# Side-chain substitutions in a nanobody against a DUF1840 protein

A surface that mixes charged, polar and nonpolar side chains poses a problem for a binder, which has to cover the nonpolar patches while replacing the water it strips from their polar neighbors. The site studied here, on a DUF1840 domain-containing protein from Burkholderiales, was of this kind: mostly helical, with glutamates, histidines and a lysine set among aliphatic residues.

Target sequence: MLYRFKSQASADVVMLEPSARHLLEIIGKRPGAPGVITVDQMPAAISALEAAVASEAKMANHGNHDAHAVEDHDARAEQEHVSLHQRVTPLLHMLKESHGEGKDIVWGT

Starting binder, a 115-residue nanobody (VHH): QLQLVESGGGLVQAGGSMRLSCAASRNVTHYDVGWHRQAPGKQRELVAKIWGRVTEYADSVKGRFTISRDNTKNTVYLQMNSLKVEDTAVYYCAAGEHADEWKYWGQGTQVTVSS

In silico complex, binder last:
């Protein structure tokens, strides 16, 4: 199932349900139902996504140091997965654009 | 792919005002855009940034500098008031897709504040 996020400020952002649920949980929104991110909520949503990206990058750097000592197929497989940094970028851009233009973001409608 | 060009620098007397412009090659509303400065022999520092409608300032310039964006001109401004000799630096416009990840940089513009 796909989530489609909409704003009058930008093109739609479409992502698979597992990714959308993860990002909505980071922002503090309930997945699985129609929803809105109001303009007033966007700074907090942006900050939450940026903090999650920073936290994952810190853990990845720490794990890379340790994984070199215990590295095997699993460490290489992790290097090929799409990072949170890459996964948040489209929604992050929509949020910054929508906040700048004063337009809400909606989904599930 | 995004190009940034600074202008508006020059010589100004202490206590004076100056406005820097950062012209972008395309819309920058989804970027963090920031003004950085580097004085000779010092580390480059972020002085102001804008993302969405949010502005943030270094303590050293708070209350004197104002960052703003004109989306119709794809331009970000730095209004500098009550200039001090210690504000003398090369000022750089930069943009990034994520917080504190400055990917695109302008060439810099020199600001010199004389006493």
């Amino acid at each position: 199932m796909l989530y489609r996020f909409k704003s009058q400020a930008s093109a739609d952002v479409v992502m698979l349900e597992p990714s959308a649920r993860h990002l909505l949980e980071i922002i503090g929104k309930r997945p699985g139902a129609p929803g809105v991110i109001t303009v007033d909520q966007m700074p907090a949503a942006i900050s939450a996504l940026e903090a999650a990206v920073a936290s994952e990058a810190k853990m990845a750097n720490h794990g890379n140091h340790d994984a070199h000592a215990v590295e095997d197929h699993d460490a290489r497989a992790e290097q090929e997965h799409v990072s949170l940094h890459q996964r948040v970028t489209p929604l992050l851009h929509m949020l910054k654009e929508s906040h700048g233009e004063g337009k809400d973001i909606v989904w599930g409608t | 792919q995004l190009q940034l060009v600074e202008s508006g620098g020059g010589l100004v007397q202490a206590g004076g005002s100056m406005r820097l412009s950062c012209a972008a090659s395309r819309n920058v509303t989804h970027y963090d855009v920031g003004w950085h400065r580097q004085a000779p022999g010092k580390q480059r520092e972020l002085v102001a940034k804008i993302w969405g409608r949010v502005t943030e300032y270094a303590d050293s310039v708070k209350g004197r500098f104002t960052i703003s964006r004109d989306n119709t001109k794809n331009t970000v401004y730095l209004q500098m008031n009550s200039l001090k000799v210690e504000d003398t630096a090369v000022y750089y416009c930069a943009a990034g897709e994520h917080a504190d990840e400055w990917k695109y940089w302008g060439q810099g513009t020199q600001v010199t504040v004389s006493s």

Nothing was measured at the bench, and all structures and effects on binding were computed. Residues were numbered sequentially along each chain, not by an antibody scheme.

In the starting model, the binder's CDR1 loop lay against target His93, Lys96 and Glu97. CDR2 met target Pro43, Ile46, His99 and Gly100, and CDR3 reached target Glu50, His85, Thr89, Leu92 and His93. Each candidate was built on the best design so far, called the template, and ranked against it.

## H30S

There was reason to expect that H30S would strengthen binding to the target. In CDR1, His30 had rested against target His93 and Glu97. Ser30 gave up the glutamate contact but hydrogen-bonded to His93, which also gained a contact with binder Tyr31 and a hydrogen bond from binder Glu97. The smaller side chain may have let its neighbors settle around that histidine. This candidate became the template.

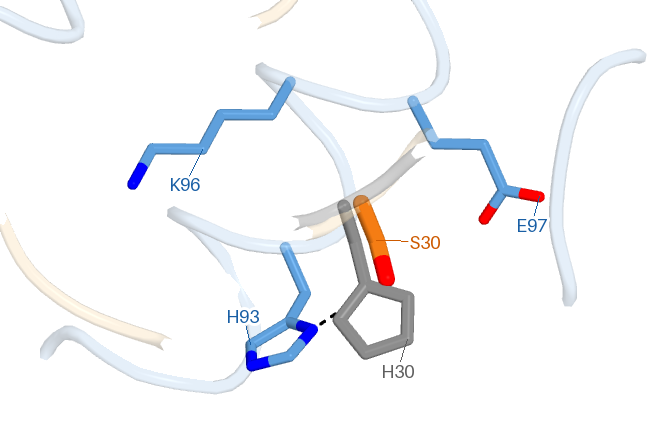
H30S, with the old side chain in gray, the new one in orange, and target His93, Lys96 and Glu97 in blue. Dashes in these pictures mark polar contacts in a single prediction; the text follows the consensus of the predictions, so the two can differ.

## H98S

The predicted effect of H98S on binding was severely detrimental. His98, in CDR3, had lain against target His85 and Leu92 while hydrogen-bonding to Thr89 and the His85 backbone. With serine there, no reliable complex emerged, probably because so short a side chain could neither fill the space nor span those partners. The template was kept.

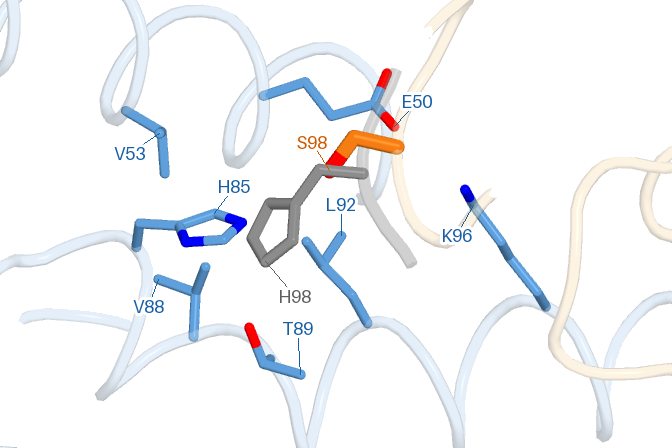
H98S among target residues including His85, Thr89 and Leu92.

## W51E

Modeling suggested that, upon W51E, the binder lost much of its affinity. Trp51 of CDR2 had covered target Pro43 and Ile46, whereas the glutamate candidate could not be placed with confidence. A carboxylate is costly to desolvate and was probably a poor replacement for a broad ring over these nonpolar residues. Trp51 stayed.

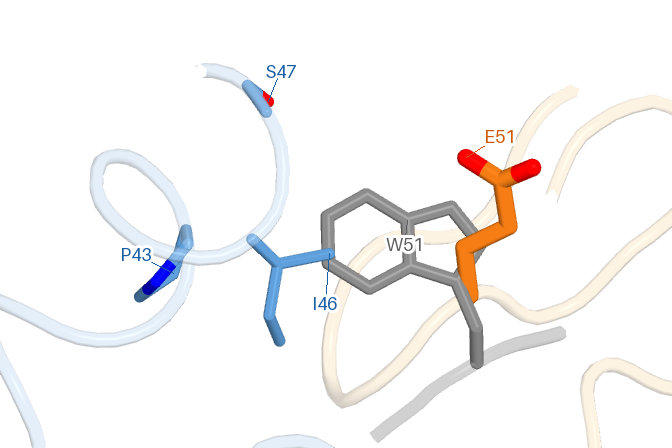
W51E laid onto the template's pose, beside target Pro43, Ile46 and Ser47.

## H98I and E101R

H98I with E101R, compared with the template, was predicted to reduce affinity sharply. In CDR3, Ile98 touched target Glu50, Val53, His85 and Leu92 but lacked the histidine's hydrogen bonds. Binder Glu101 had hydrogen-bonded to target His85, while Arg101 only grazed that residue, Val53 and Ala57. Hydrogen bonds from binder Asn71 to target Glu101 and from binder Glu97 to target His93 also disappeared. Lost polar pairing was a plausible cause, though the share of each substitution was unknown. Neither was kept.

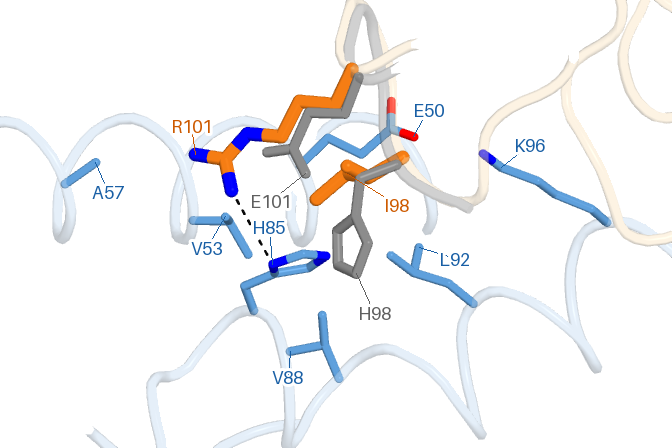
H98I and E101R near target Glu50, Val53, Ala57, His85 and Leu92.

## D32N and G52N

Of the template and the candidate carrying D32N and G52N, the better predicted binder was the template, by far. Asp32 in CDR1 had formed a salt bridge with target Lys96, and Gly52 in CDR2 had brushed target Lys96, His99 and Gly100. The candidate had no dependable binding geometry. Loss of the charge or crowding at the glycine could have been responsible, and both substitutions were dropped.

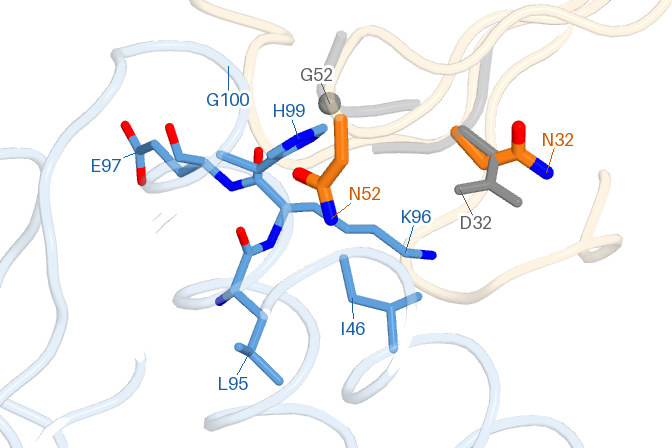
D32N and G52N laid onto the template's pose, near target Lys96, His99 and Gly100.

## H98Y and A99S

There was reason to expect that H98Y with A99S would make binding much weaker. In CDR3, Tyr98 kept the hydrogen bonds to target Thr89 and the His85 backbone and also reached Glu50, Val53 and Val88. Ser99 added a side-chain hydrogen bond to target Glu50. Elsewhere, binder Arg53 lost its bond to the target His99 backbone, and binder Glu97 left target Thr89. The local contacts did not explain so large a loss, although the bigger ring may have displaced the binder. The template stood.

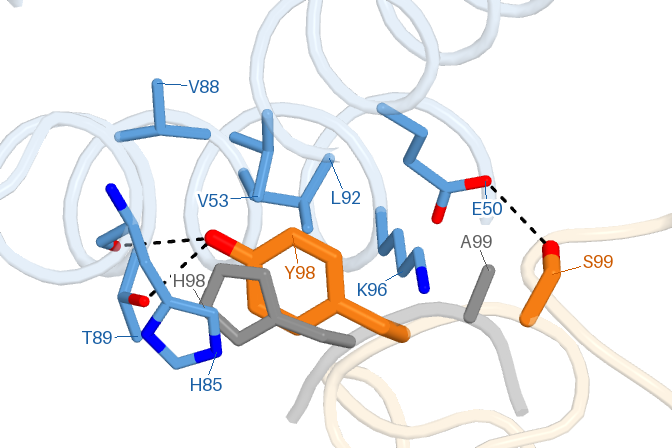
H98Y and A99S with target Glu50, Val53, His85, Val88 and Thr89.

## E97P

The computed effect of E97P on binding was strongly unfavorable. Binder Glu97, in CDR3, had leaned on target Thr89 and His93, hydrogen-bonding to His93 through its side chain and to target Lys96 through its backbone. The proline candidate yielded no trustworthy complex and was set aside. Proline removes the carboxylate and restricts the backbone, either of which could have disrupted this stretch of the loop.

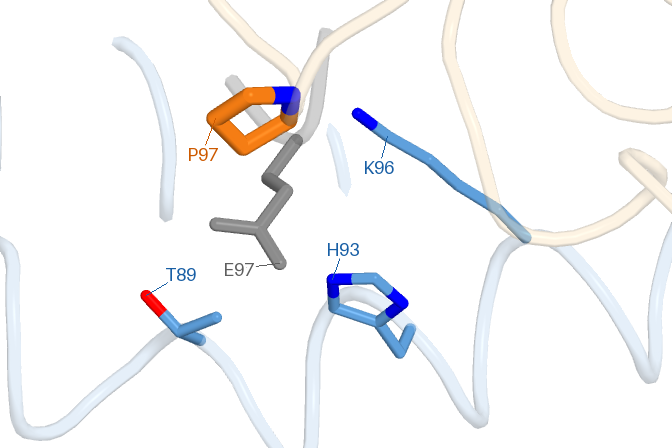
E97P laid onto the template's pose, facing target Thr89, His93 and Lys96.

## A99S and K103D

Modeling suggested that, upon A99S and K103D in CDR3, the binder gained affinity. Ala99 had touched target Glu50 and bonded to it through the backbone. Ser99 preserved this and added a hydroxyl hydrogen bond, and binder His98 now bonded to Glu50 too. Position 103 made no lasting target contact as either lysine or aspartate.

Binder Asp32 no longer sat near the like charge of target Glu50, while target His93 lost its hydrogen bond with binder Ser30 and its contact with Tyr31. Better pairing of Glu50 was a plausible source of the gain, but the charge reversal at 103 could also have contributed. Both substitutions entered the template.

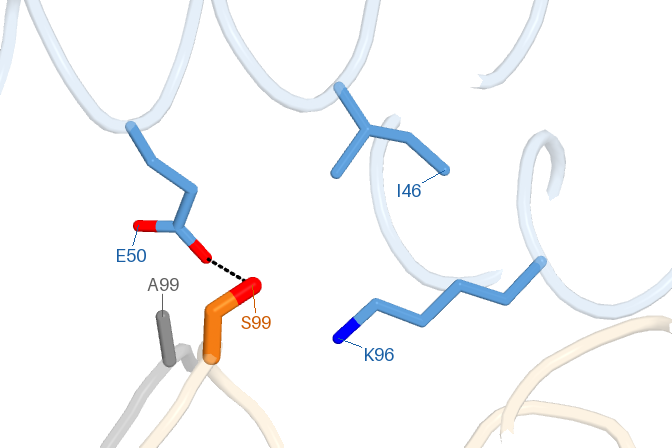
A99S beside target Ile46, Glu50 and Lys96.

## S30H

S30H, compared with the updated template, was predicted to reduce affinity. Ser30 had touched only target His93, whereas the restored CDR1 histidine also contacted and hydrogen-bonded to target Glu97. However, the backbone of binder Glu97 lost its bond to target Lys96. Together with the earlier H30S result, this suggested that histidine here compromised the seating of CDR3. Ser30 was retained.

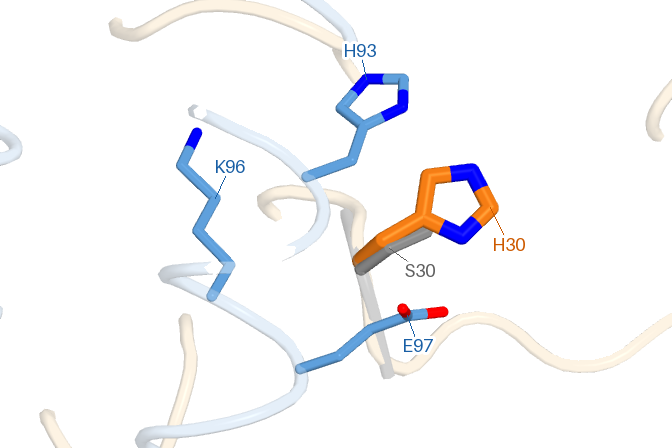
S30H beside target His93, Lys96 and Glu97.

## H98F

Between the template and the H98F candidate, the template was modeled as much the better binder. Phe98 extended the contacts of CDR3 to target Val53 and Val88 but forfeited the hydrogen bonds to Glu50, Thr89 and the His85 backbone. Binder Ser99 also fitted less closely against target Glu50. The phenyl ring probably covered polar groups without satisfying them, and it was not kept.

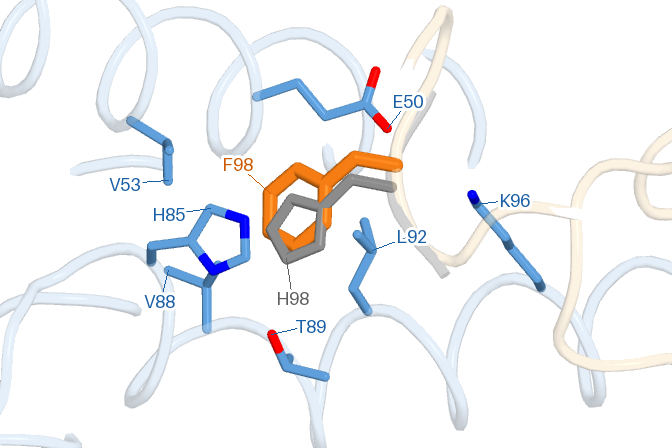
H98F among target Glu50, Val53, His85, Val88, Thr89 and Leu92.

## H98Y

H98Y alone was expected to make binding far weaker. Unlike phenylalanine, Tyr98 preserved the hydrogen bonds to target Thr89 and the His85 backbone, but it too lacked the bond to Glu50. Binder Ser99 lost its close fit against target Glu50, and binder Glu101 lost its bond to target His85. Hydrogen-bonding ability was apparently not enough, and the compact shape of histidine may also have mattered. His98 stayed.

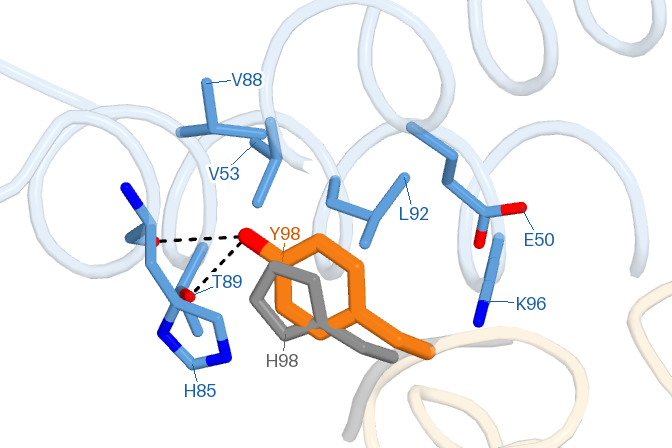
H98Y with target Glu50, His85, Val88, Thr89 and Leu92.

## H98P

The modeled effect of H98P on binding was highly detrimental. No credible bound arrangement remained in place of the histidine's network with target Glu50, His85 and Thr89. Proline has no polar side-chain atoms to offer those partners, and it may also have distorted CDR3. The template was unchanged.

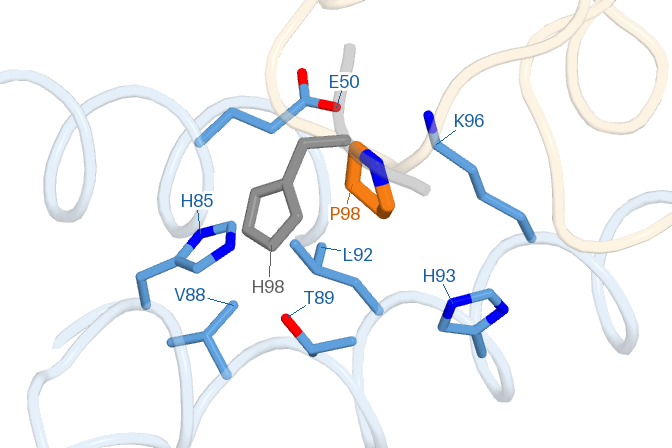
H98P near target Glu50, His85, Thr89 and Leu92.

## E101T

Modeling indicated that E101T cost the binder much of its affinity. Binder Glu101, in CDR3, had hydrogen-bonded to target His85, and with threonine the binder's position on the target became uncertain. The shorter, neutral side chain may have been unable to reach the histidine, though that contact hardly explained the size of the loss. The glutamate was kept.

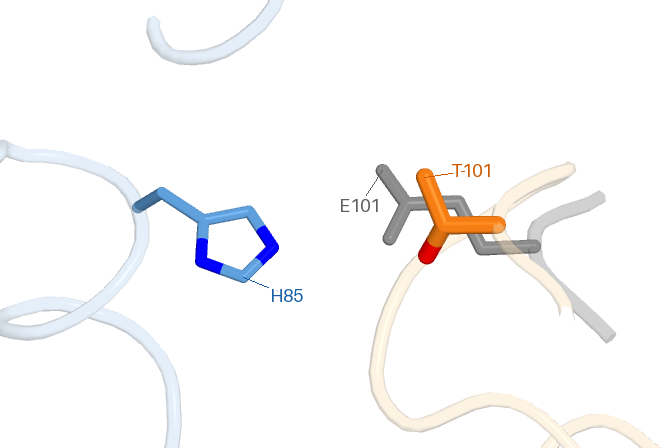
E101T beside target His85.

## S30I and H98Y

Relative to the template, S30I with H98Y was predicted to lower affinity greatly. Ser30 in CDR1 had touched target His93, and His98 in CDR3 had bonded to target Glu50, His85 and Thr89. The candidate gave no reliable complex and was discarded. Because H98Y alone had already ranked far below this template, little could be inferred about isoleucine at position 30.

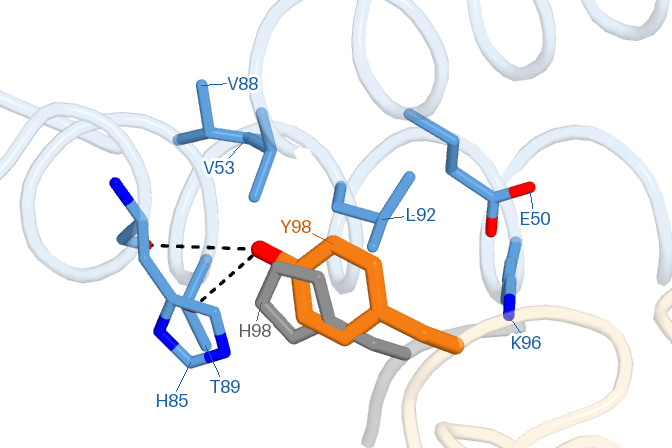
The H98Y substitution of this pair, near target Glu50, His85, Thr89 and Leu92.

## G52T and V54N

Of the template and the candidate with G52T and V54N, the template was by far the better predicted binder. In CDR2, Gly52 had only skimmed target Lys96, His99 and Gly100, and Val54 had lightly touched His99, yet the candidate could not be positioned reliably. Position 52 may have needed glycine's small size or backbone freedom, but it was never changed alone. Neither substitution was carried forward.

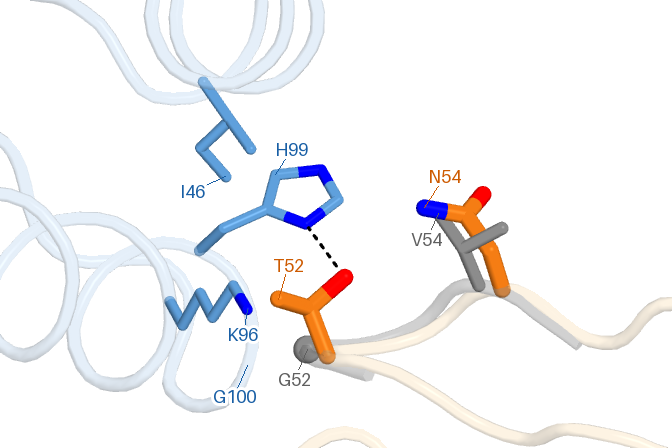
G52T and V54N near target Ile46, Lys96, His99 and Gly100.

## D32E

There was reason to expect stronger binding from D32E. In CDR1, Asp32 had formed a salt bridge with target Lys96, whereas Glu32 made only marginal contact with it. Meanwhile, binder Ser30 gained backbone and side-chain hydrogen bonds to target His93, and binder Tyr31 returned to that histidine. The benefit therefore seemed indirect, with the longer acid perhaps letting the loop sit better against the helix. This candidate became the template.

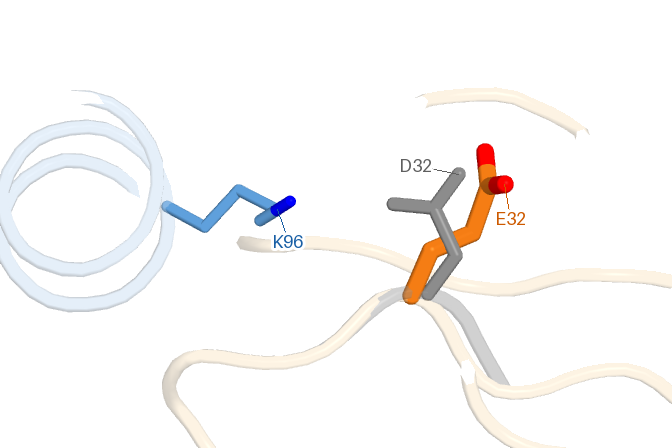
D32E beside target Lys96.

## W51F

The predicted effect of W51F on binding was a large loss. In the template, Trp51 of CDR2 stretched across target Pro43, Ile46, Lys96 and His99, and no convincing complex formed with phenylalanine. Since both an acid and a smaller aromatic ring fared badly here, the patch probably called for the full breadth of the indole. Trp51 was retained.

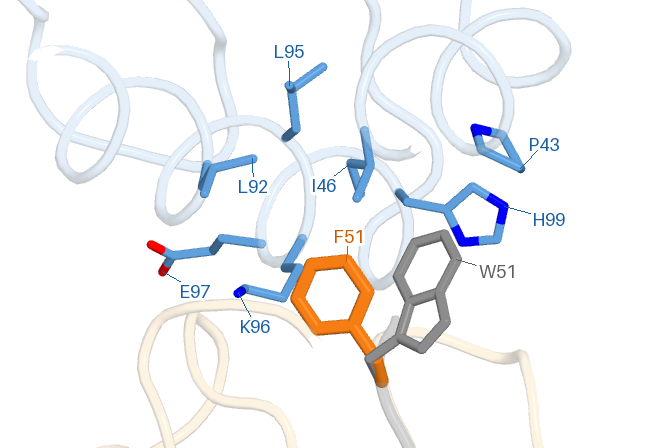
W51F laid onto the template's pose, among target Pro43, Ile46, Lys96 and His99.

## Y31H and V54Y

Modeling suggested that, upon Y31H and V54Y, the binder lost a great deal of affinity. Tyr31 in CDR1 had rested against target His93, and Val54 in CDR2 had just reached target His99. The candidate's binding mode was unresolved, so a weakened ring contact at 31 could not be distinguished from excess bulk at 54. Both substitutions were dropped.

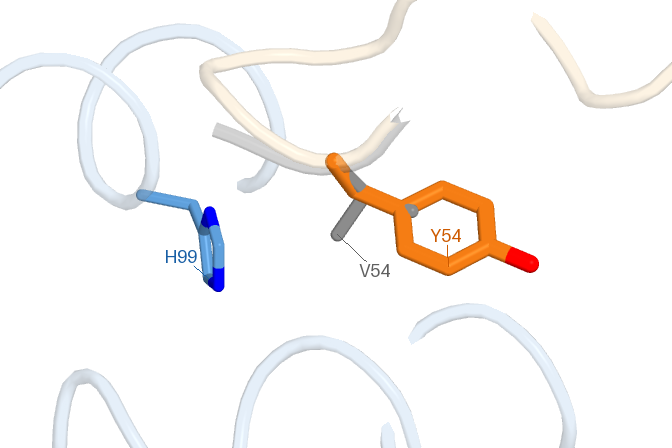
V54Y laid onto the template's pose, beside target His99.

## The resulting design and what the target favors

The best design was the D32E candidate, which carried H30S, D32E, A99S and K103D. It was predicted to bind far better than the start, and its interface was modeled with confidence.

Final sequence: QLQLVESGGGLVQAGGSMRLSCAASRNVTSYEVGWHRQAPGKQRELVAKIWGRVTEYADSVKGRFTISRDNTKNTVYLQMNSLKVEDTAVYYCAAGEHSDEWDYWGQGTQVTVSS

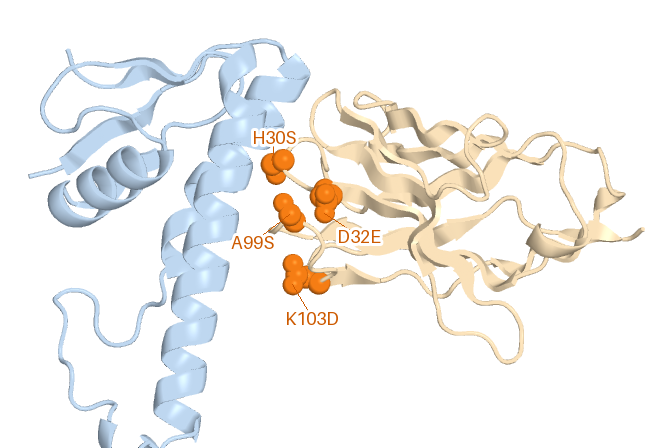
The whole final complex, with the target in pale blue, the binder in pale orange and the side chains that differ from the start as orange spheres.

In CDR3, the predictions favored closely fitted polar side chains. His98 linked target Glu50, Thr89 and the His85 backbone while lying against Leu92. Around it, binder Glu97 engaged target His93 and Lys96, and binder Glu101 paired with target His85. Ser99 offered a hydroxyl to target Glu50, although its benefit was seen only together with Asp103.

In CDR1, they favored a small hydrogen-bonding residue at 30 beside Tyr31, both against target His93, and glutamate over aspartate at 32, while Thr29 bonded to target Glu97. In CDR2, they favored tryptophan at 51 over target Pro43 and Ile46, with Arg53 bonding to target His99 and Gly100.

The predictions argued against replacing binder His98 with smaller, larger or less polar residues, shrinking or charging Trp51, putting proline at 97 or 98, and giving up the acid at 101. Changes at binder Tyr31, Gly52 and Val54 also looked risky, though these were tested only in pairs. On this target, matched polar partners and a close fit appeared to count for more than simply touching more of the surface.